Scientist: The target is a CENP-V/GFA domain-containing protein from Onygenales: MAQSSQTPQQGEKWEDNPPYQAQSPEKFGRVFWHGSCQCGQVKYQLNREKPLDAKFCHCTSCQRLHGAPFQWAAIFHKSDVNFLNGHNGLDFYKSGENLREHSLPCKVLCSHCHSPIMDEGRNVILLFPELIDFGTGQRKKEALDLFAPR

The starting minibinder is: QTLLERYADKFREFLKTNPPRDGMPDSYNPYFDFVDAYPELKEEYGDDMDKAFDYFLPLLDEYLRNR

Predicted complex (target, then binder):
Amino acid sequence: MAQSSQTPQQGEKWEDNPPYQAQSPEKFGRVFWHGSCQCGQVKYQLNREKPLDAKFCHCTSCQRLHGAPFQWAAIFHKSDVNFLNGHNGLDFYKSGENLREHSLPCKVLCSHCHSPIMDEGRNVILLFPELIDFGTGQRKKEALDLFAPR
Amino acid sequence: QTLLERYADKFREFLKTNPPRDGMPDSYNPYFDFVDAYPELKEEYGDDMDKAFDYFLPLLDEYLRNR
């Protein structure tokens, strides 16, 4: 099997690419939001203030996976997200195939408290805004407007 | 007429032949595949897709609602 070894690539394993490759503050840039799972084991930063899109998903798979009537999802580029501990402390679940591995598309969860963190696809990440610290007062009002579903 | 406006009908036709998969997150894939398929769009928006995403997203939503 031939490979293109003469063209260096950023990480060939999923662990070596955003959001799993931890990034320095200088490379990641300005942080607009911080998110955390319930137990605090998984923490992440967002360097994009307004998500690319936001939606409520009412499909039955989302209802079962989350035990909720719908799932609030905010869409981000993978490079918009920085896990502070990289790929550590995460579990993965690919519904449909019932696989517990990083196989896209998949759900990403905290390995300790099992908080759903995001859904990861080929191109984008869907974060769950309930885990994001929007602060209080006017800043929170602005955040709720920015993350409002279309 | 902007660059994005010139590609609106092409994007609608692209969705007919490259329909999005059911369910997020991969329902967003055709937007990325479309920008990659057209050199003008890739050159202008490949490194910063926000404006293209904002423009094409309503068209993708319309397709998903009406298919």

Colleague: Every structure and outcome here is a computed prediction, with no binding measurements behind it.

Scientist: What does F32A do, in the binder's second helix?

Colleague: It is predicted to impair binding severely. F32 rests against the target's H77, N123 and V124, and with alanine there, no reliable bound arrangement emerges. A methyl group probably cannot cover the surface that the aromatic ring does.

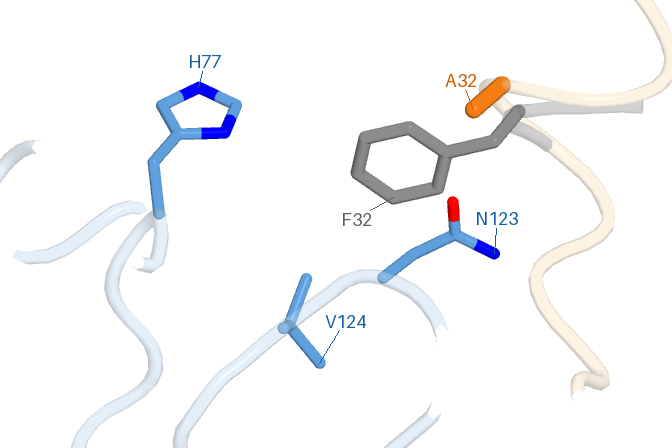
F32A beside target H77, N123 and V124, with the old side chain gray, the new one orange and target residues blue. Only one of the repeated predictions is pictured each time, with dashes for its possible hydrogen bonds; some don't hold up in repeat predictions, and the text doesn't count them.

Scientist: And D26F/M49L?

Colleague: Predicted affinity decreases sharply. Binder D26 lies against target P105 and hydrogen-bonds to the backbone of R122, while M49, in the fourth helix, has no lasting target contact. Phenylalanine cannot make that bond, but the variant has no dependable pose, and either substitution could be responsible.

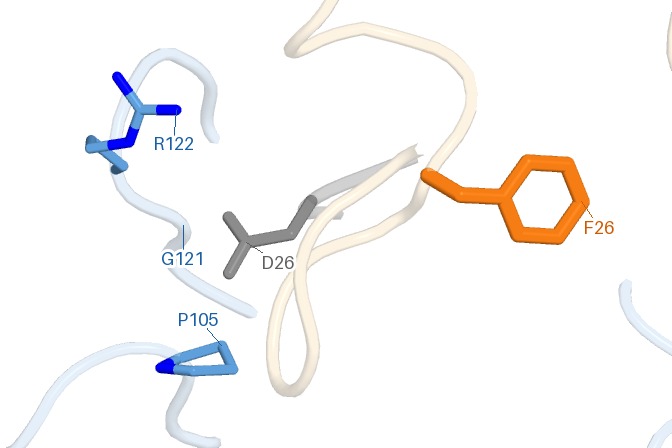
D26F near target P105, G121 and R122.

Scientist: What about D26T alone?

Colleague: The modelled interface deteriorates badly, and the binder's placement becomes uncertain. Threonine is small and polar, but it branches close to the backbone, a shape that may fit poorly beside the target's P105 and R122 loops.

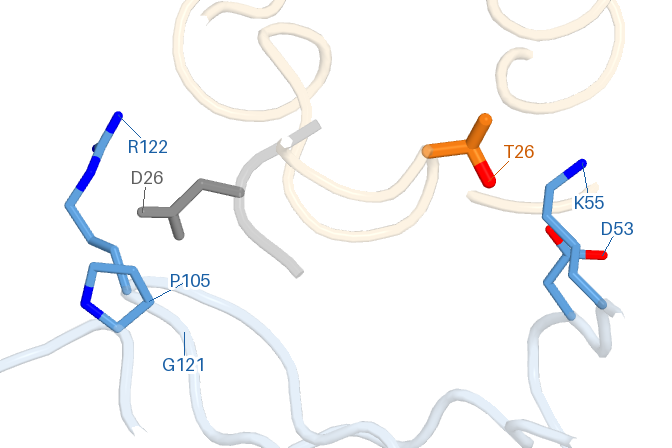
D26T with target P105, G121 and R122.

Scientist: How does the neighboring P25M fare?

Colleague: Predicted binding is improved, so this becomes the working design. Methionine keeps proline's contacts with target P105, E120, G121 and L126 and also reaches D119. The longer, flexible side chain plausibly fills this site better, although binder D26 loses its hydrogen bond to R122 and Y28 loses contact with V124.

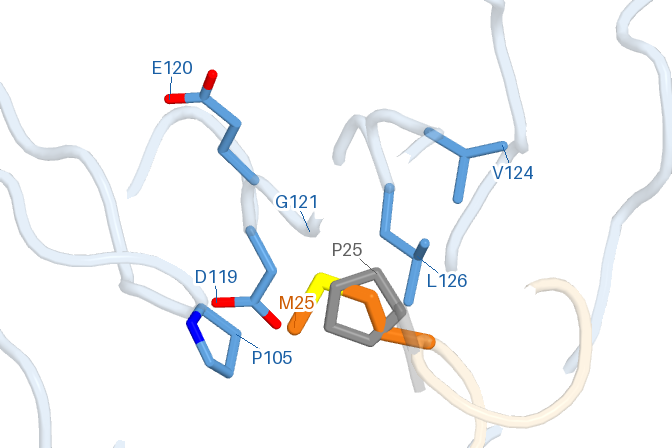
P25M among target P105, D119, E120, G121 and L126.

Scientist: Starting from there, what does M25E/L57K do?

Colleague: It is predicted to impair binding heavily, leaving no credible pose. Glutamate would put a negative charge near target D119 and E120. Lysine replaces a leucine lying against target D53 and R150, and might be repelled by that arginine. The two effects cannot be separated.

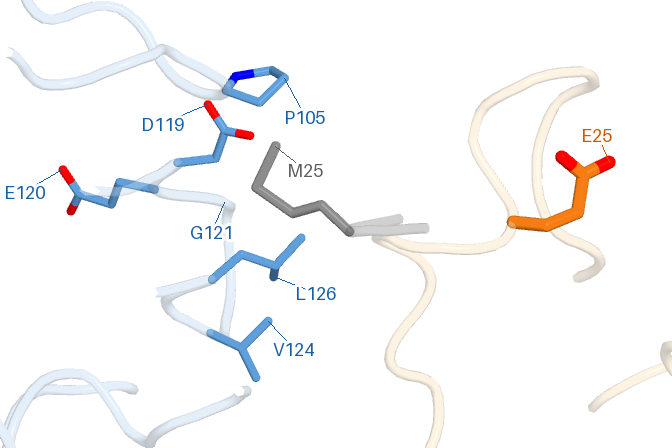
M25E with target P105, D119, E120 and L126.

Scientist: What happens with N29D/Y31M?

Colleague: Predicted affinity increases, and both substitutions join the working design. Like asparagine, D29 touches target R122 and hydrogen-bonds to N123, but its negative charge adds a salt bridge to R122. That is a plausible source of the gain, though Y31M may contribute despite neither residue making steady target contact. Elsewhere, binder Y28 regains V124, M25 loses E120 and G121, and D61 loses its salt bridge to K55.

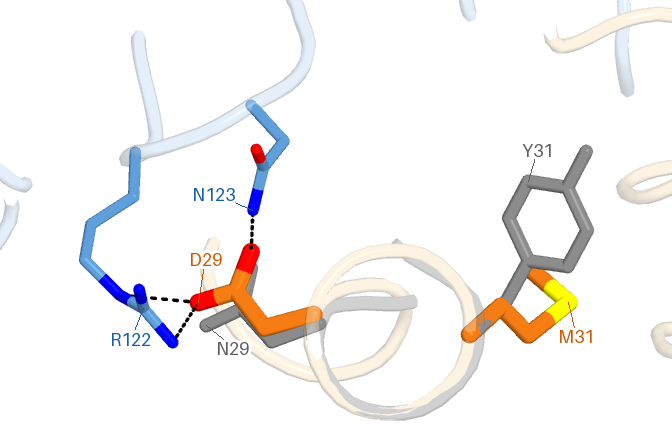
N29D/Y31M with target R122 and N123.

Scientist: And D29V/F53L?

Colleague: Predicted binding is greatly reduced. Valine gives up the salt bridge and hydrogen bond, only grazing target P105 and R122. Binder F53 contacts target L52 and D53, whereas leucine keeps just L52. The binder shifts, and Y28 loses its hydrogen bond to D53. New contacts, including a salt bridge from binder R21 to target E97, apparently do not compensate.

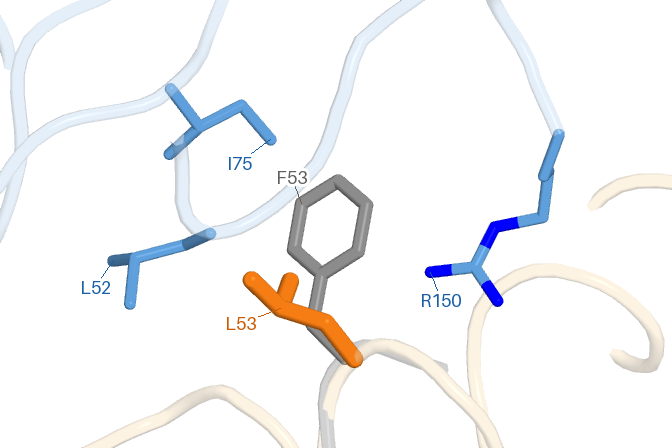
F53L near target L52, I75 and R150.

Scientist: What comes of M25H/D26N?

Colleague: The modelled interface improves, and the pair is carried forward. Histidine keeps methionine's contacts with target P105 and L126 but drops D119. D26 by now only brushes P105, G121 and R122, and asparagine brushes P105 alone. The contacts don't explain the gain. Removing a negative charge near the target's acidic D119 and E120 might help, but neither substitution can be credited individually.

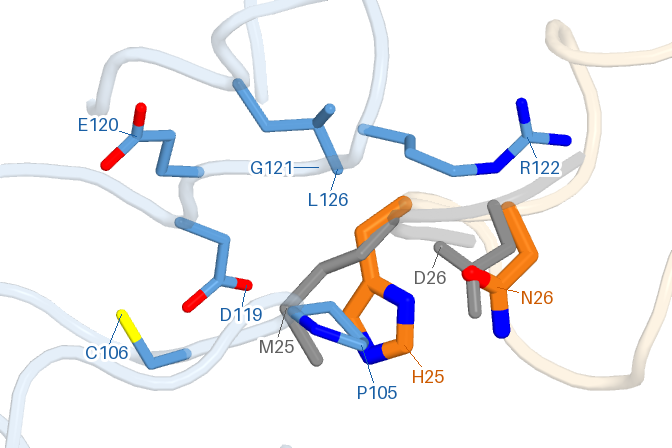
M25H/D26N beside target P105, D119, E120, R122 and L126.

Scientist: How about D29Q/F53N?

Colleague: Predicted affinity falls steeply, and no trustworthy pose remains. Glutamine removes the charge that pairs with target R122, while asparagine replaces the ring against target L52 and D53 with a small polar group. Both helices may lose their hold.

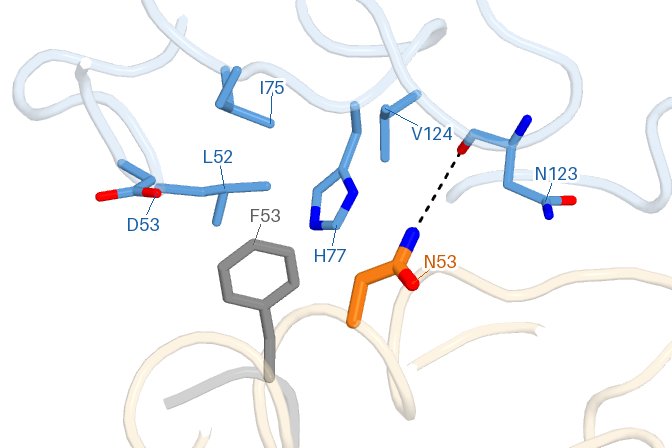
F53N with target L52, D53 and I75.

Scientist: Does H25Q change anything?

Colleague: Predicted binding is essentially unchanged, and the working design keeps histidine. Glutamine retains target P105 and L126 and adds G121. This suggests that the site accepts quite different neutral side chains and does not need a ring.

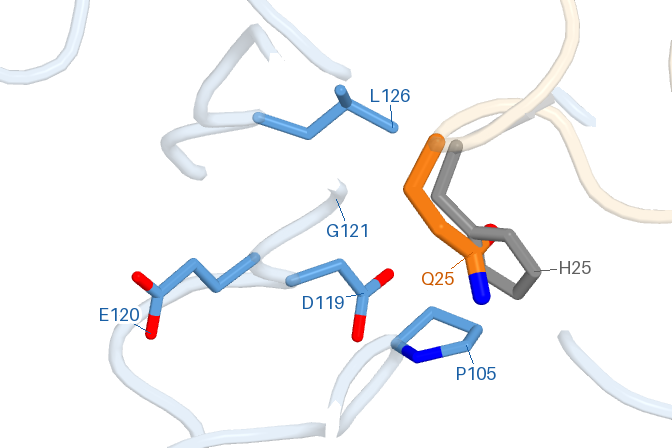
H25Q near target P105, G121 and L126.

Scientist: What about F53H?

Colleague: It is predicted to impair binding. Histidine loses phenylalanine's contacts with target L52 and D53 and only skims H77. Binder D61 also ends up near the like-charged target D53. A smaller, more polar ring seems a poor partner for the hydrophobic L52.

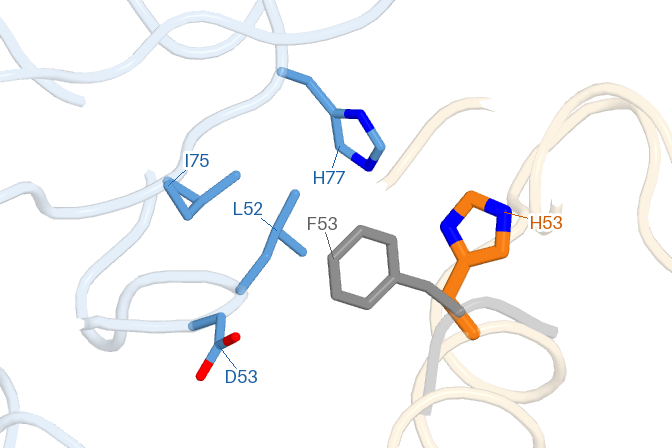
F53H with target L52, D53 and H77.

Scientist: And D29N/D33N?

Colleague: The modelled interface deteriorates markedly. Both binder aspartates form salt bridges with target R122, and neither asparagine keeps a steady target contact. The binder moves, with M24 leaving K55 for C62 and A73, and F32 leaving H77. Since the amides preserve size and shape, the lost charge is the likely cause. The starting design manages with N29, but it has D33.

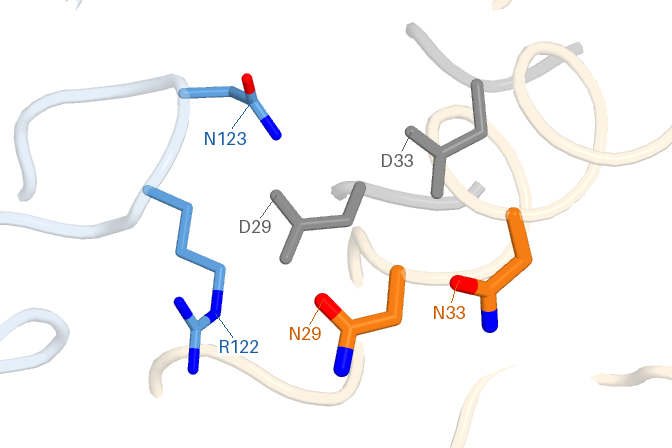
D29N/D33N beside target R122 and N123.

Scientist: What is the effect of D29T/F32Q?

Colleague: Predicted binding drops substantially. Threonine loses aspartate's links to target R122 and N123. Glutamine touches R122 and hydrogen-bonds to N123, but gives up the ring's contacts with H77 and V124. The pose shifts, pulling binder H25 off L126 and Y28 off V124. One new hydrogen bond seems a poor exchange for a salt bridge and aromatic packing.

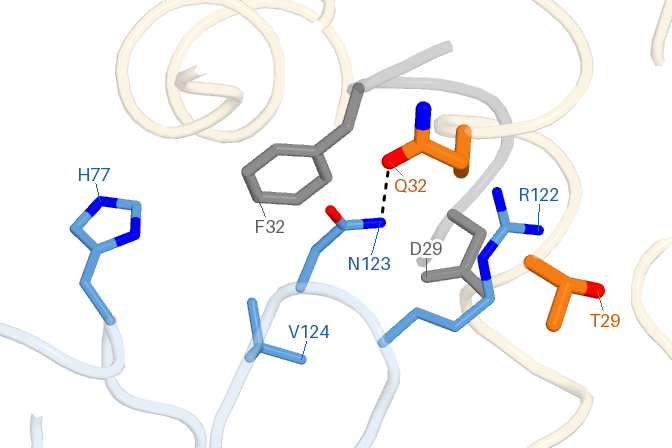
D29T/F32Q with target H77, R122, N123 and V124.

Scientist: How does M24E/L57Q turn out?

Colleague: Predicted affinity decreases greatly, with no convincing placement of the binder. M24 lies across target K55, C57 and L126, and L57 against D53 and R150. Glutamate might seem a partner for K55, but it would also bring charge to a largely nonpolar patch. Lost hydrophobic contact at either position could explain the result.

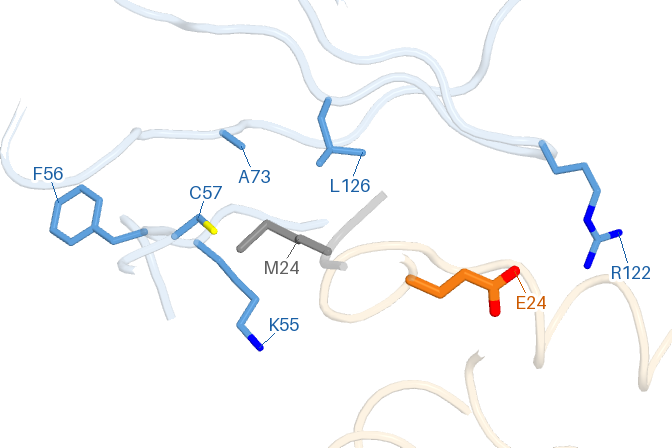
M24E near target K55, C57 and L126.

Scientist: What does D33F do by itself?

Colleague: It is predicted to impair binding strongly. The salt bridge to target R122 disappears, and the ring makes only glancing contact with R122 and N123. Binder R21 also comes close to R122, positive against positive. This single substitution supports the idea that the arginine needs an acidic partner here.

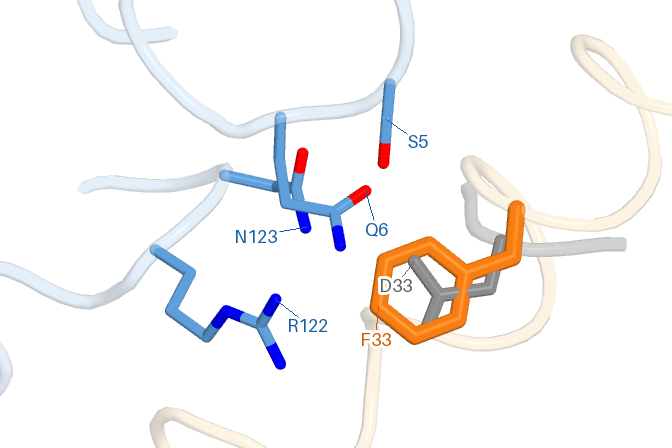
D33F beside target R122 and N123.

Scientist: And N26F/M49L?

Colleague: Predicted binding is much reduced. Both new residues make fuller contact than the old ones, F26 with target P105 and L49 with H77, yet binder H25 loses L126. The contacts explain little of so large a drop, though the added bulk may disturb neighboring packing. As in the earlier F26/L49 variant, the blame cannot be divided.

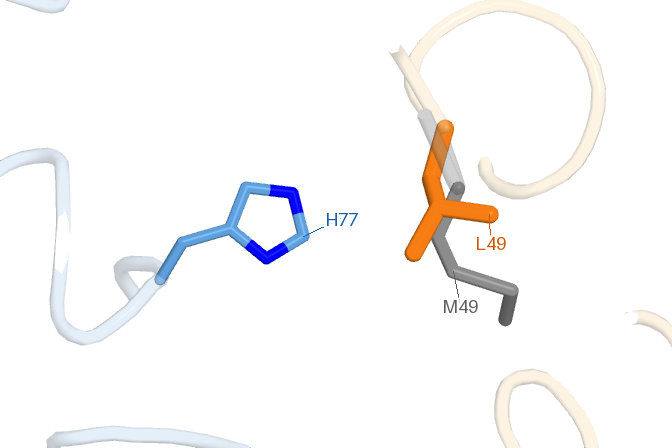
M49L next to target H77.

Scientist: What about Y28F/D33Q?

Colleague: The modelled interface deteriorates severely, and the pose is no longer reliable. Binder Y28 sits against target D53, I75 and V124 and hydrogen-bonds to D53. Phenylalanine keeps the ring but lacks the hydroxyl, while glutamine removes a charge facing R122. Because D33F is so costly alone, the hydroxyl's own importance remains uncertain.

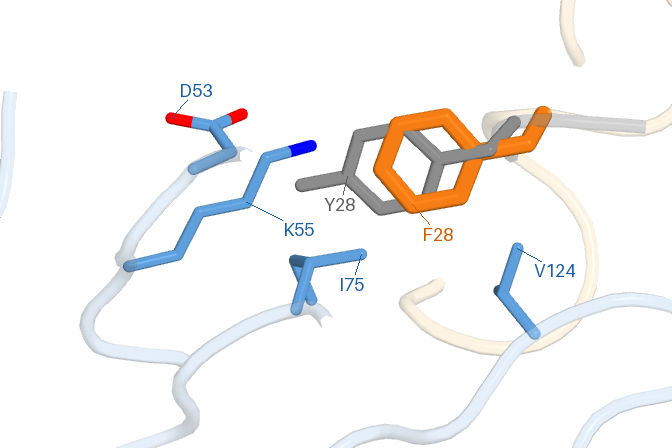
Y28F with target D53, I75 and V124.

Scientist: What happens with D50E/F53Y?

Colleague: Predicted affinity decreases by a wide margin. The longer glutamate keeps the salt bridge to target R48 and rests against it, but loses aspartate's hydrogen bond to H77. Tyrosine makes no steady target contact, giving up L52 and D53. Its hydroxyl may be hard to accommodate, though either change could contribute.

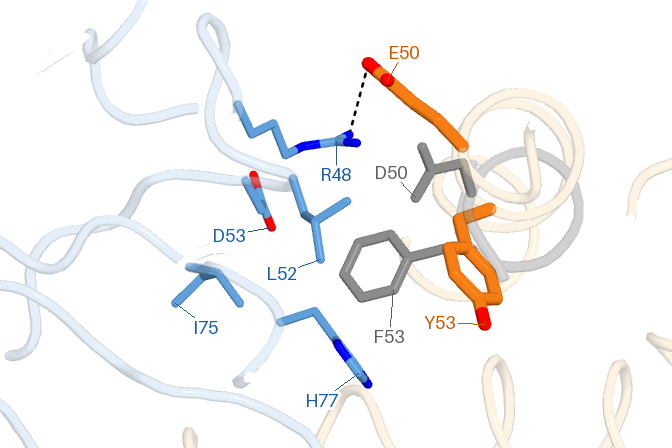
D50E/F53Y near target R48, L52, D53 and H77.

Scientist: Which design is best overall?

Colleague: The one carrying P25H/D26N/N29D/Y31M relative to the start. Its predicted binding is greatly improved, and its interface is modelled with confidence. Its sequence is: QTLLERYADKFREFLKTNPPRDGMHNSYDPMFDFVDAYPELKEEYGDDMDKAFDYFLPLLDEYLRNR

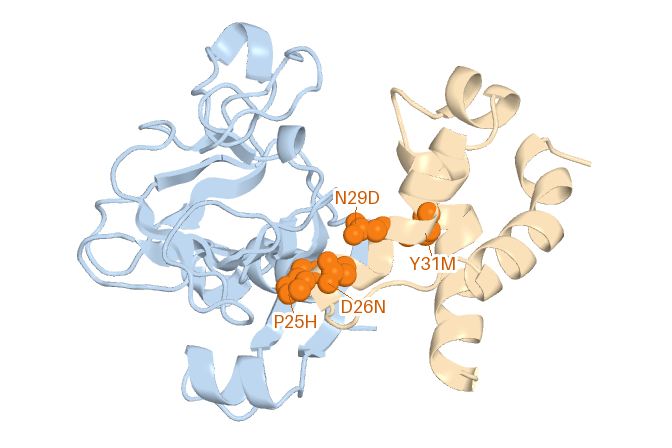
The whole final complex, with the target pale blue, the binder pale orange and side chains that differ from the start as orange spheres.

Scientist: So what does this target want from a binder?

Colleague: The predictions favor hydrophobic packing supported by well-placed acids. In the binder's second helix, that means F32 against target H77, N123 and V124, with aspartates at 29 and 33 pairing with R122. They also favor keeping M24 on K55, C57 and L126, and Y28 on D53, I75 and V124, although those two change only in paired substitutions. Position 25 suits a neutral side chain reaching P105 and L126, such as histidine or glutamine, with asparagine beside it at 26.

In the fourth helix, the favored residues are F53 against target L52 and D53, L57 against D53 and R150, and D50 linking R48 and H77. Binder D61 adds a salt bridge to R150.

The predictions argue against shrinking F32, removing the acids facing R122, placing threonine at 26 or putting a more polar residue at 53. With less certainty, they also disfavor glutamate at 24 or 25, polar replacements for L57, and F26 combined with L49.